How does a binder grip a surface where greasy side chains lie among charged ones? The site on RelE, a bacterial addiction module toxin, mixes leucines, isoleucine and tryptophan with acidic and basic residues, so a nanobody must cover hydrophobic surface without stranding charges away from water. Every structure and outcome here is computed, not measured, and each effect comes from comparing predicted interfaces.

Target: MSWAISWEKRALKELAKLDRQHRTRVVEAVEGLAKDPFQGTAIEGQWEGLRRLRVGSYRVIYALDRGQLLVLVLRVGHRREVYR

Starting nanobody: QVQLVETGGGLVQPGGSLRLSCTASGFAFKFILMNWVRQAPGKGLEWLSRIGAKSGKPKYADSVKGRFTISRDNAKNTLYLQMNSLQPDDTAVYFCAREAFGSPPGIDGLDSWGQGTQVTVSS

Predicted starting complex, target first:
Amino acid sequence: MSWAISWEKRALKELAKLDRQHRTRVVEAVEGLAKDPFQGTAIEGQWEGLRRLRVGSYRVIYALDRGQLLVLVLRVGHRREVYR
Amino acid sequence: QVQLVETGGGLVQPGGSLRLSCTASGFAFKFILMNWVRQAPGKGLEWLSRIGAKSGKPKYADSVKGRFTISRDNAKNTLYLQMNSLQPDDTAVYFCAREAFGSPPGIDGLDSWGQGTQVTVSS
Repeated sequence: MSWAISWEKRALKELAKLDRQHRTRVVEAVEGLAKDPFQGTAIEGQWEGLRRLRVGSYRVIYALDRGQLLVLVLRVGHRREVYR
Repeated sequence: QVQLVETGGGLVQPGGSLRLSCTASGFAFKFILMNWVRQAPGKGLEWLSRIGAKSGKPKYADSVKGRFTISRDNAKNTLYLQMNSLQPDDTAVYFCAREAFGSPPGIDGLDSWGQGTQVTVSS
């Protein structure tokens, strides 16, 4: 069973700022979410419902819409920048 | 494009009530923390309230606690502010605003704003 991947405009802009090597790694990791969307860790607290995928020093913030089988990528960035 | 549109403002007498709405589009509203902010004539921005995406309790500024209630309807992509016991110093432009994940608390963490709706409390 495979989920669709959707990128918010902000996440695409953030992805485009990465150098090519890190961009490729992040895209590959995000594509892996289509088959295993729960591999990231759940975010707790007021942002409950979001998940975080670690890709080296980078983080992908995403949400799951289980009714549509959709992975929604919201943020991409270095771990220090994503948590600001 | 991210859009936030506030409606429901108007003229109300002291002690009256209004319900503001904020319709959101262009982003995954149900996963995002939402806020209300106001600006009284000749004053700076005042944060009023924040509501979590799923389980976080709403938070309120002391100036409105007990009188204002923030809520959301994720099926309609709409944020609400119920305002009761309005007084003349509640007169302001009211904005809804989207909070950015990982941003500083307060107004500096709000990355998208509506155009605002005018609330006037007067006899």

Numbering runs sequentially along each chain, not by an antibody scheme. Each trial makes substitutions in the binder and is compared with the best design so far.

What does Lys30Phe do in CDR1, where the lysine has no consistent contact with the target?

Result: Predicted affinity falls sharply, and Lys30 stays. The variant cannot be placed reliably on the target, and the starting contacts do not explain why.

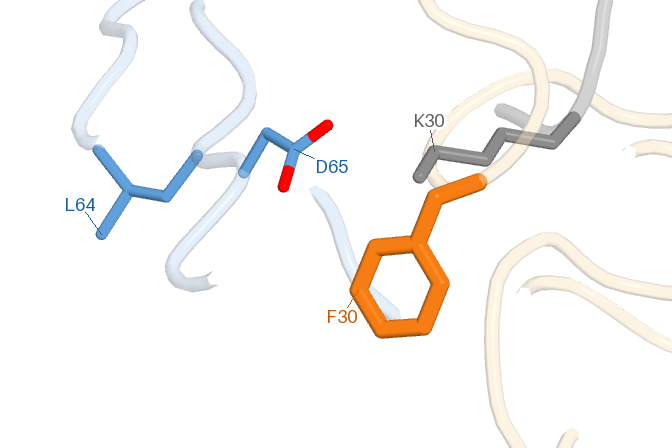
Lys30Phe with target Leu64 and Asp65, showing the old side chain in gray, the new one in orange and target residues in blue. These views use one predicted model apiece and draw its polar contacts as dashes; a bond that most other predictions lack is treated as absent in the text.

Ile32, also in CDR1, only grazes target Trp47. What follows from Ile32Tyr?

Result: Predicted affinity rises, and Tyr32 is carried forward. It hydrogen-bonds to target Glu8, which loses its salt bridge to binder Arg98. The tyrosine probably helps by offering a donor that isoleucine lacks.

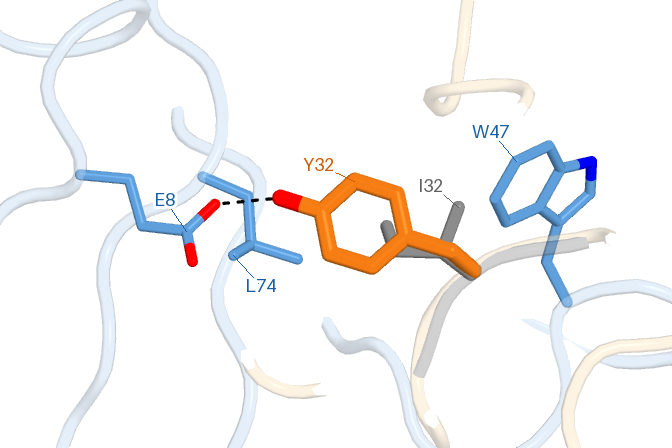
Ile32Tyr with target Glu8, Trp47 and Leu74.

Leu33 in CDR1 rests against target Gln46 and Trp47, while Phe101 in CDR3 covers target Ile43, Trp47, Leu50, Ile61 and Val82. How do Leu33Pro and Phe101Ile fare together?

Result: The pair is predicted to weaken binding and is dropped. Pro33 retains only Trp47, Ile101 misses Ile43, Ile61 and Val82, and CDR2 loses backbone hydrogen bonds to Gln46. Reduced coverage is a plausible cause, though either substitution could be responsible.

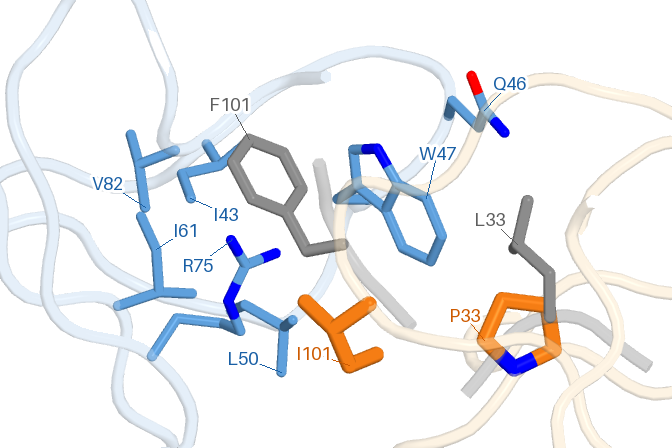
Leu33Pro and Phe101Ile with target residues including Gln46, Trp47, Leu50 and Ile61.

In CDR2, the backbone of Gly52 hydrogen-bonds to target Gln46. What happens with Gly52Pro?

Result: It is predicted to strengthen binding and joins the best design so far. Pro52 lies against Gln46 and binder Ser55 hydrogen-bonds to target Glu48, although the loop gives up backbone bonds to Gln46. Added packing may outweigh that loss.

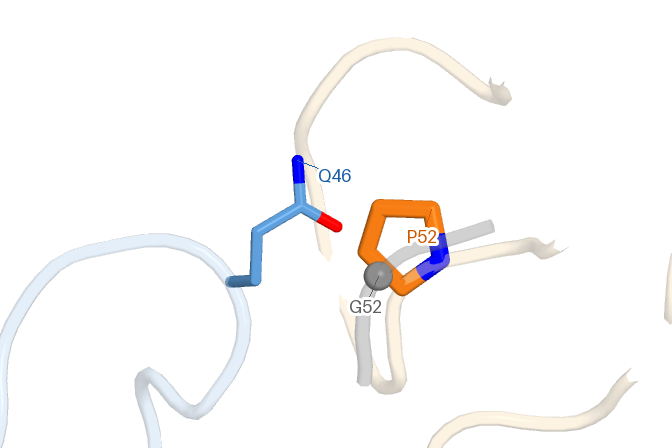
Gly52Pro with target Gln46.

Glu99 in CDR3 leans on target Trp47. How does the design respond to Glu99Ala?

Result: Predicted affinity falls steeply, so Glu99 remains. No dependable binding arrangement emerges, perhaps because alanine is too short to maintain the tryptophan contact.

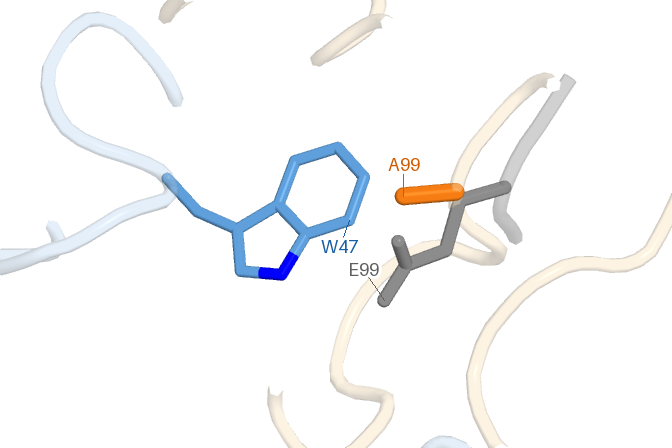
Glu99Ala with target Trp47.

Phe27 in CDR1 brushes target Glu8, and Arg98 in CDR3 now has its salt bridge to Glu8 again. What comes of Phe27Arg with Arg98Leu?

Result: Predicted affinity falls, and neither is kept. Arg27 reaches target Leu70 and Leu72, but Leu98 finds no lasting partner, and binder Ala28 and Tyr32 lose their hydrogen bonds to Glu8. Releasing that glutamate probably costs more than the new packing returns.

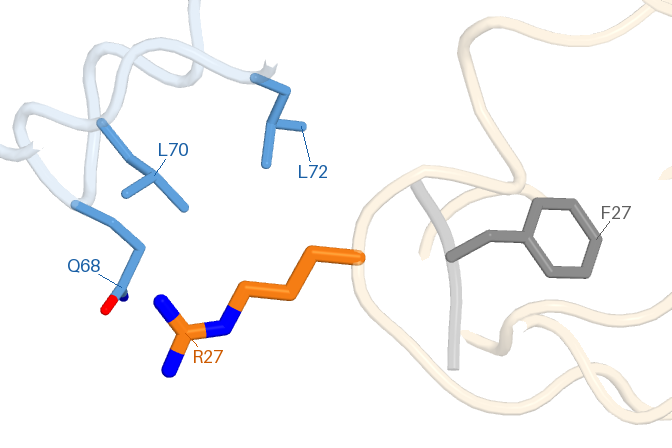
Phe27Arg with target Gln68, Leu70 and Leu72, the earlier binder overlaid on the new pose.

Besides its hydrogen bond, Tyr32 presses against target Glu8, Trp47 and Leu74. What does Tyr32Asp do?

Result: It is predicted to weaken binding greatly, and Tyr32 stays. Asp32 makes no stable contact, and binder Arg98 sits near the similarly charged target Arg10. Aspartate lacks the ring's reach and may also repel Glu8.

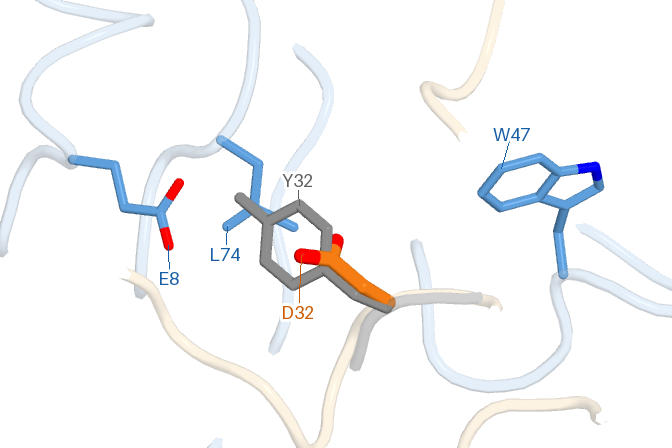
Tyr32Asp with target Glu8, Trp47 and Leu74.

What about Ser55His in CDR2, where the serine hydrogen-bonds to target Glu48?

Result: Predicted affinity is essentially unchanged, and Ser55 is retained. Histidine rests against Glu48 instead, apparently an even trade.

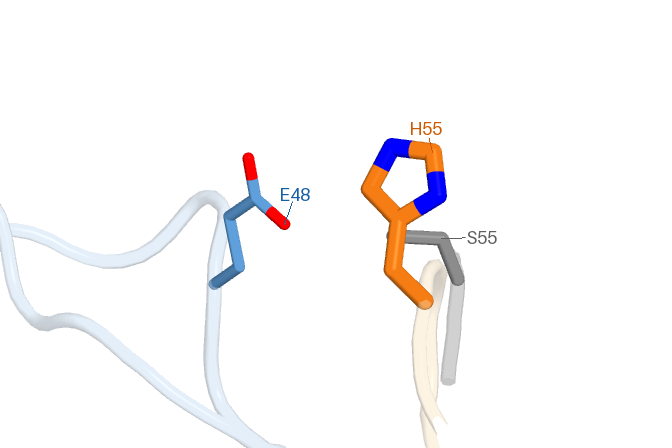
Ser55His with target Glu48.

In the best design so far, Lys30 forms a salt bridge with target Asp65. How does Lys30Met compare?

Result: Predicted affinity falls a long way, and lysine is kept. Met30 has no persistent contact, and binder Tyr32 comes off target Leu74. Methionine is similarly long but neutral, so this result and the earlier phenylalanine both suggest that the charge matters.

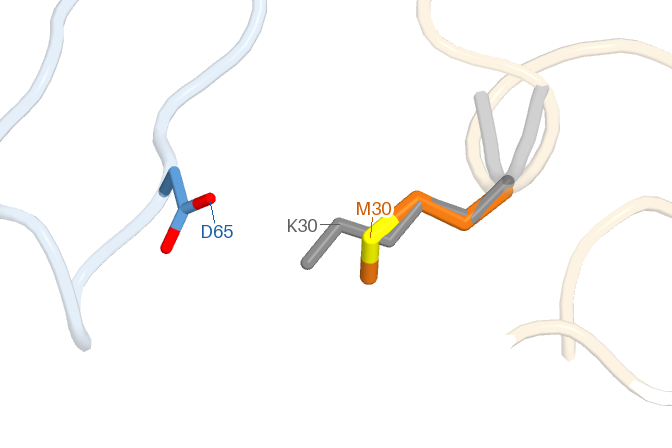
Lys30Met with target Asp65.

Lys54 in CDR2 makes only glancing contact with target Glu48 and Gly49. What is the effect of Lys54Tyr?

Result: This substitution is predicted to weaken binding severely and is discarded. The modelled complex becomes uncertain. Lost attraction to Glu48 is possible, but such light contacts do not account for so large an effect.

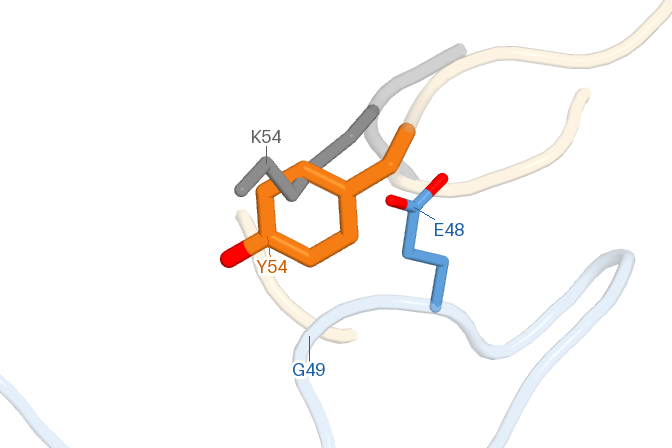
Lys54Tyr overlaid on the earlier design's pose, with target Glu48 and Gly49.

Pro52 touches target Gln46, while Phe101 covers the hydrophobic patch around target Trp47 and has a backbone hydrogen bond to target Arg75. What happens with Pro52Leu plus Phe101Pro?

Result: Predicted affinity rises sharply, and both are carried forward. Leu52 still meets Gln46. Pro101 keeps the backbone bond and nestles against target Trp47, Leu50, Ile61, Leu74 and Arg75. Binder Glu99 and Ser103 gain hydrogen bonds to Gln46 and Arg75, respectively, while Ser55 loses its bond to target Glu48. Proline may hold CDR3 in a fitting shape, but the two substitutions cannot be credited separately.

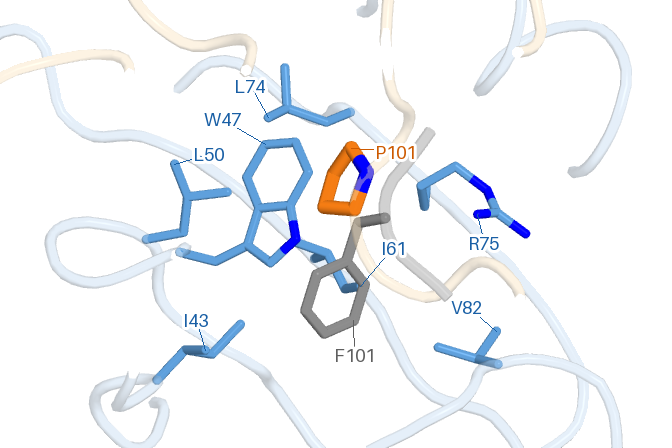
Phe101Pro with target residues including Trp47, Leu50, Ile61, Leu74 and Arg75.

With Pro101 on that patch, Pro104 in the same loop lies against target Tyr83. What do Pro101Ile and Pro104Ser do together?

Result: They are predicted to weaken binding greatly, so both prolines stay. Ile101 misses target Ile61, Ser104 leaves Tyr83, and binder Ser103 loses its bond to target Arg75. Lost packing and a looser loop could both contribute.

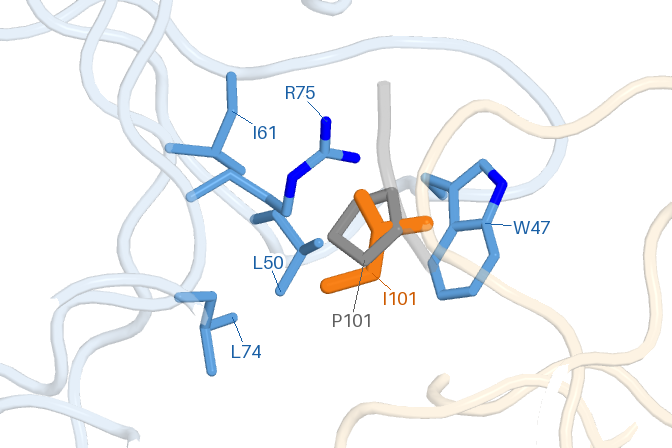
Pro101Ile with target Trp47, Leu50, Ile61, Leu74 and Arg75.

What if only the proline against target Tyr83 changes, through Pro104Asp?

Result: Predicted affinity falls, and Pro104 remains. Asp104 holds no regular contact, binder Pro101 slips off target Leu50 and Ile61, and binder Ser103 releases target Arg75. These wider losses suggest that Pro104 helps position its neighbors.

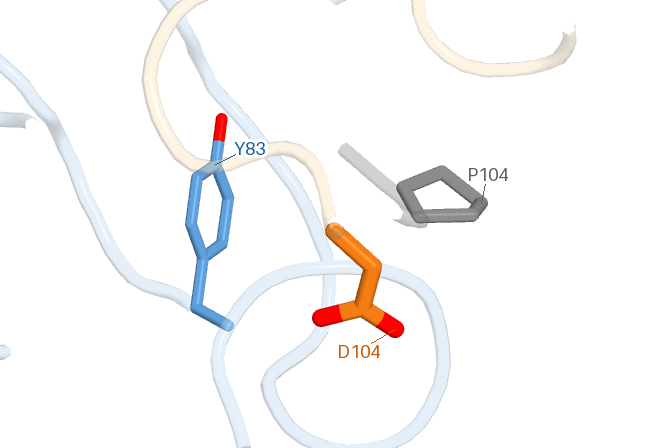
Pro104Asp with target Tyr83.

Arg50 in CDR2 scarcely reaches target Gln46, and Ser103 hydrogen-bonds to target Arg75. How does Arg50Leu with Ser103Arg turn out?

Result: Predicted affinity falls heavily, and the pair is set aside. Leu50 remains at the fringe of Gln46, while Arg103 lands near target Arg10. Repulsion is a likely contributor, though losing Arg50 may also matter.

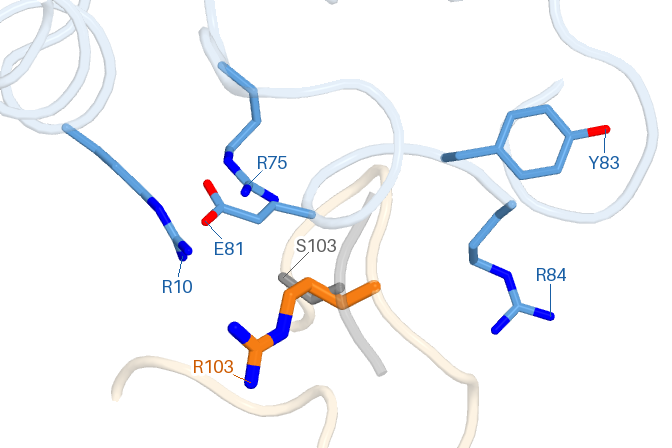
Ser103Arg with target Arg10, Arg75, Glu81, Tyr83 and Arg84.

Leu52 sits against target Gln46, and Pro101 against the hydrophobic patch. What follows from Leu52Tyr and Pro101Gln?

Result: Together they are predicted to weaken binding substantially, and neither is adopted. The binder has no convincing placement. A polar amide may suit the patch poorly, or tyrosine may crowd Gln46.

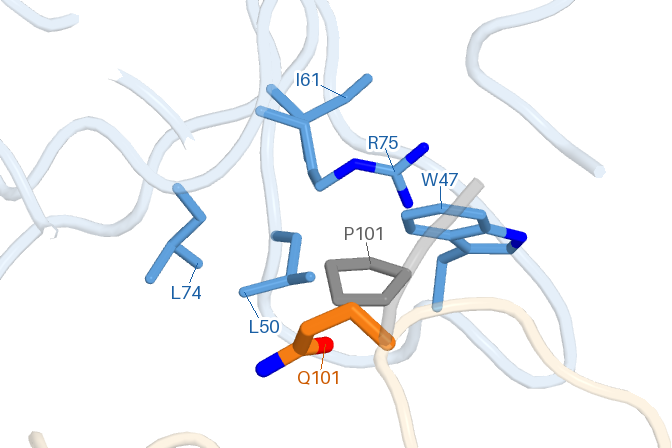
Pro101Gln with target Trp47, Leu50, Ile61, Leu74 and Arg75.

How does Ser103Val fare, given the serine's hydrogen bond to target Arg75?

Result: Predicted affinity holds about level, and Ser103 stays. Valine only skims Arg75 and target Tyr83, which suggests that the hydrogen bond is dispensable.

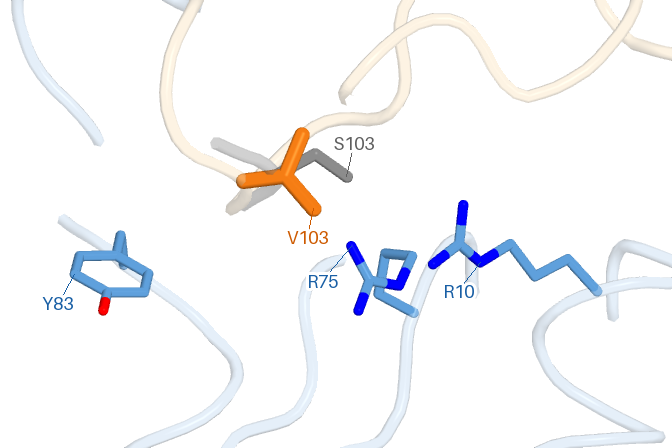
Ser103Val with target Arg10, Arg75 and Tyr83.

The best design overall differs from the start by Ile32Tyr, Gly52Leu and Phe101Pro. Its predicted affinity is far higher, and its interface is modelled with confidence.

Final nanobody: QVQLVETGGGLVQPGGSLRLSCTASGFAFKFYLMNWVRQAPGKGLEWLSRILAKSGKPKYADSVKGRFTISRDNAKNTLYLQMNSLQPDDTAVYFCAREAPGSPPGIDGLDSWGQGTQVTVSS

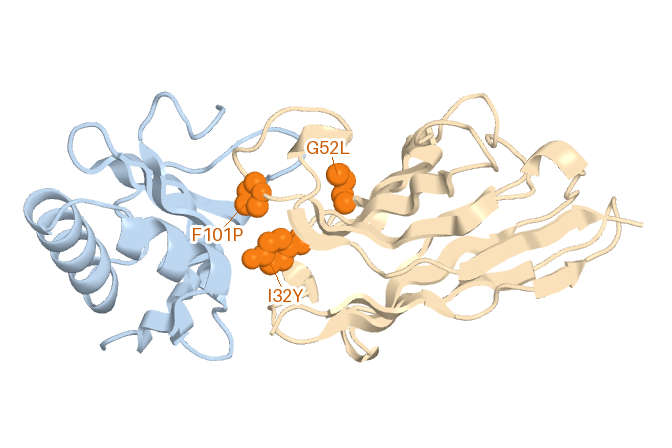
The whole final complex, with the target pale blue, the binder pale orange and side chains that differ from the start as orange spheres.

Against this target, the predictions favor a compact, nonpolar CDR3 surface, with binder Pro101 over target Trp47, Leu50, Ile61 and Leu74, and binder Pro104 on target Tyr83. Beside it they favor the reach of binder Glu99 to target Gln46 and Trp47, and an aliphatic side chain at binder position 52 against Gln46, although Leu52 and Pro101 show their benefit only as a pair. In CDR1, they favor partners for the target's acids: a positive Lys30 for Asp65, and the ring and hydroxyl of Tyr32 for Glu8.

Binder positions 55 and 103 allow some variation. The predictions disfavor aspartate at binder position 32 or 104, shortening Glu99 and, less certainly, placing positive charge near target Arg10. They also favor keeping binder Lys54, a reminder that a residue with little visible contact is not necessarily free to change.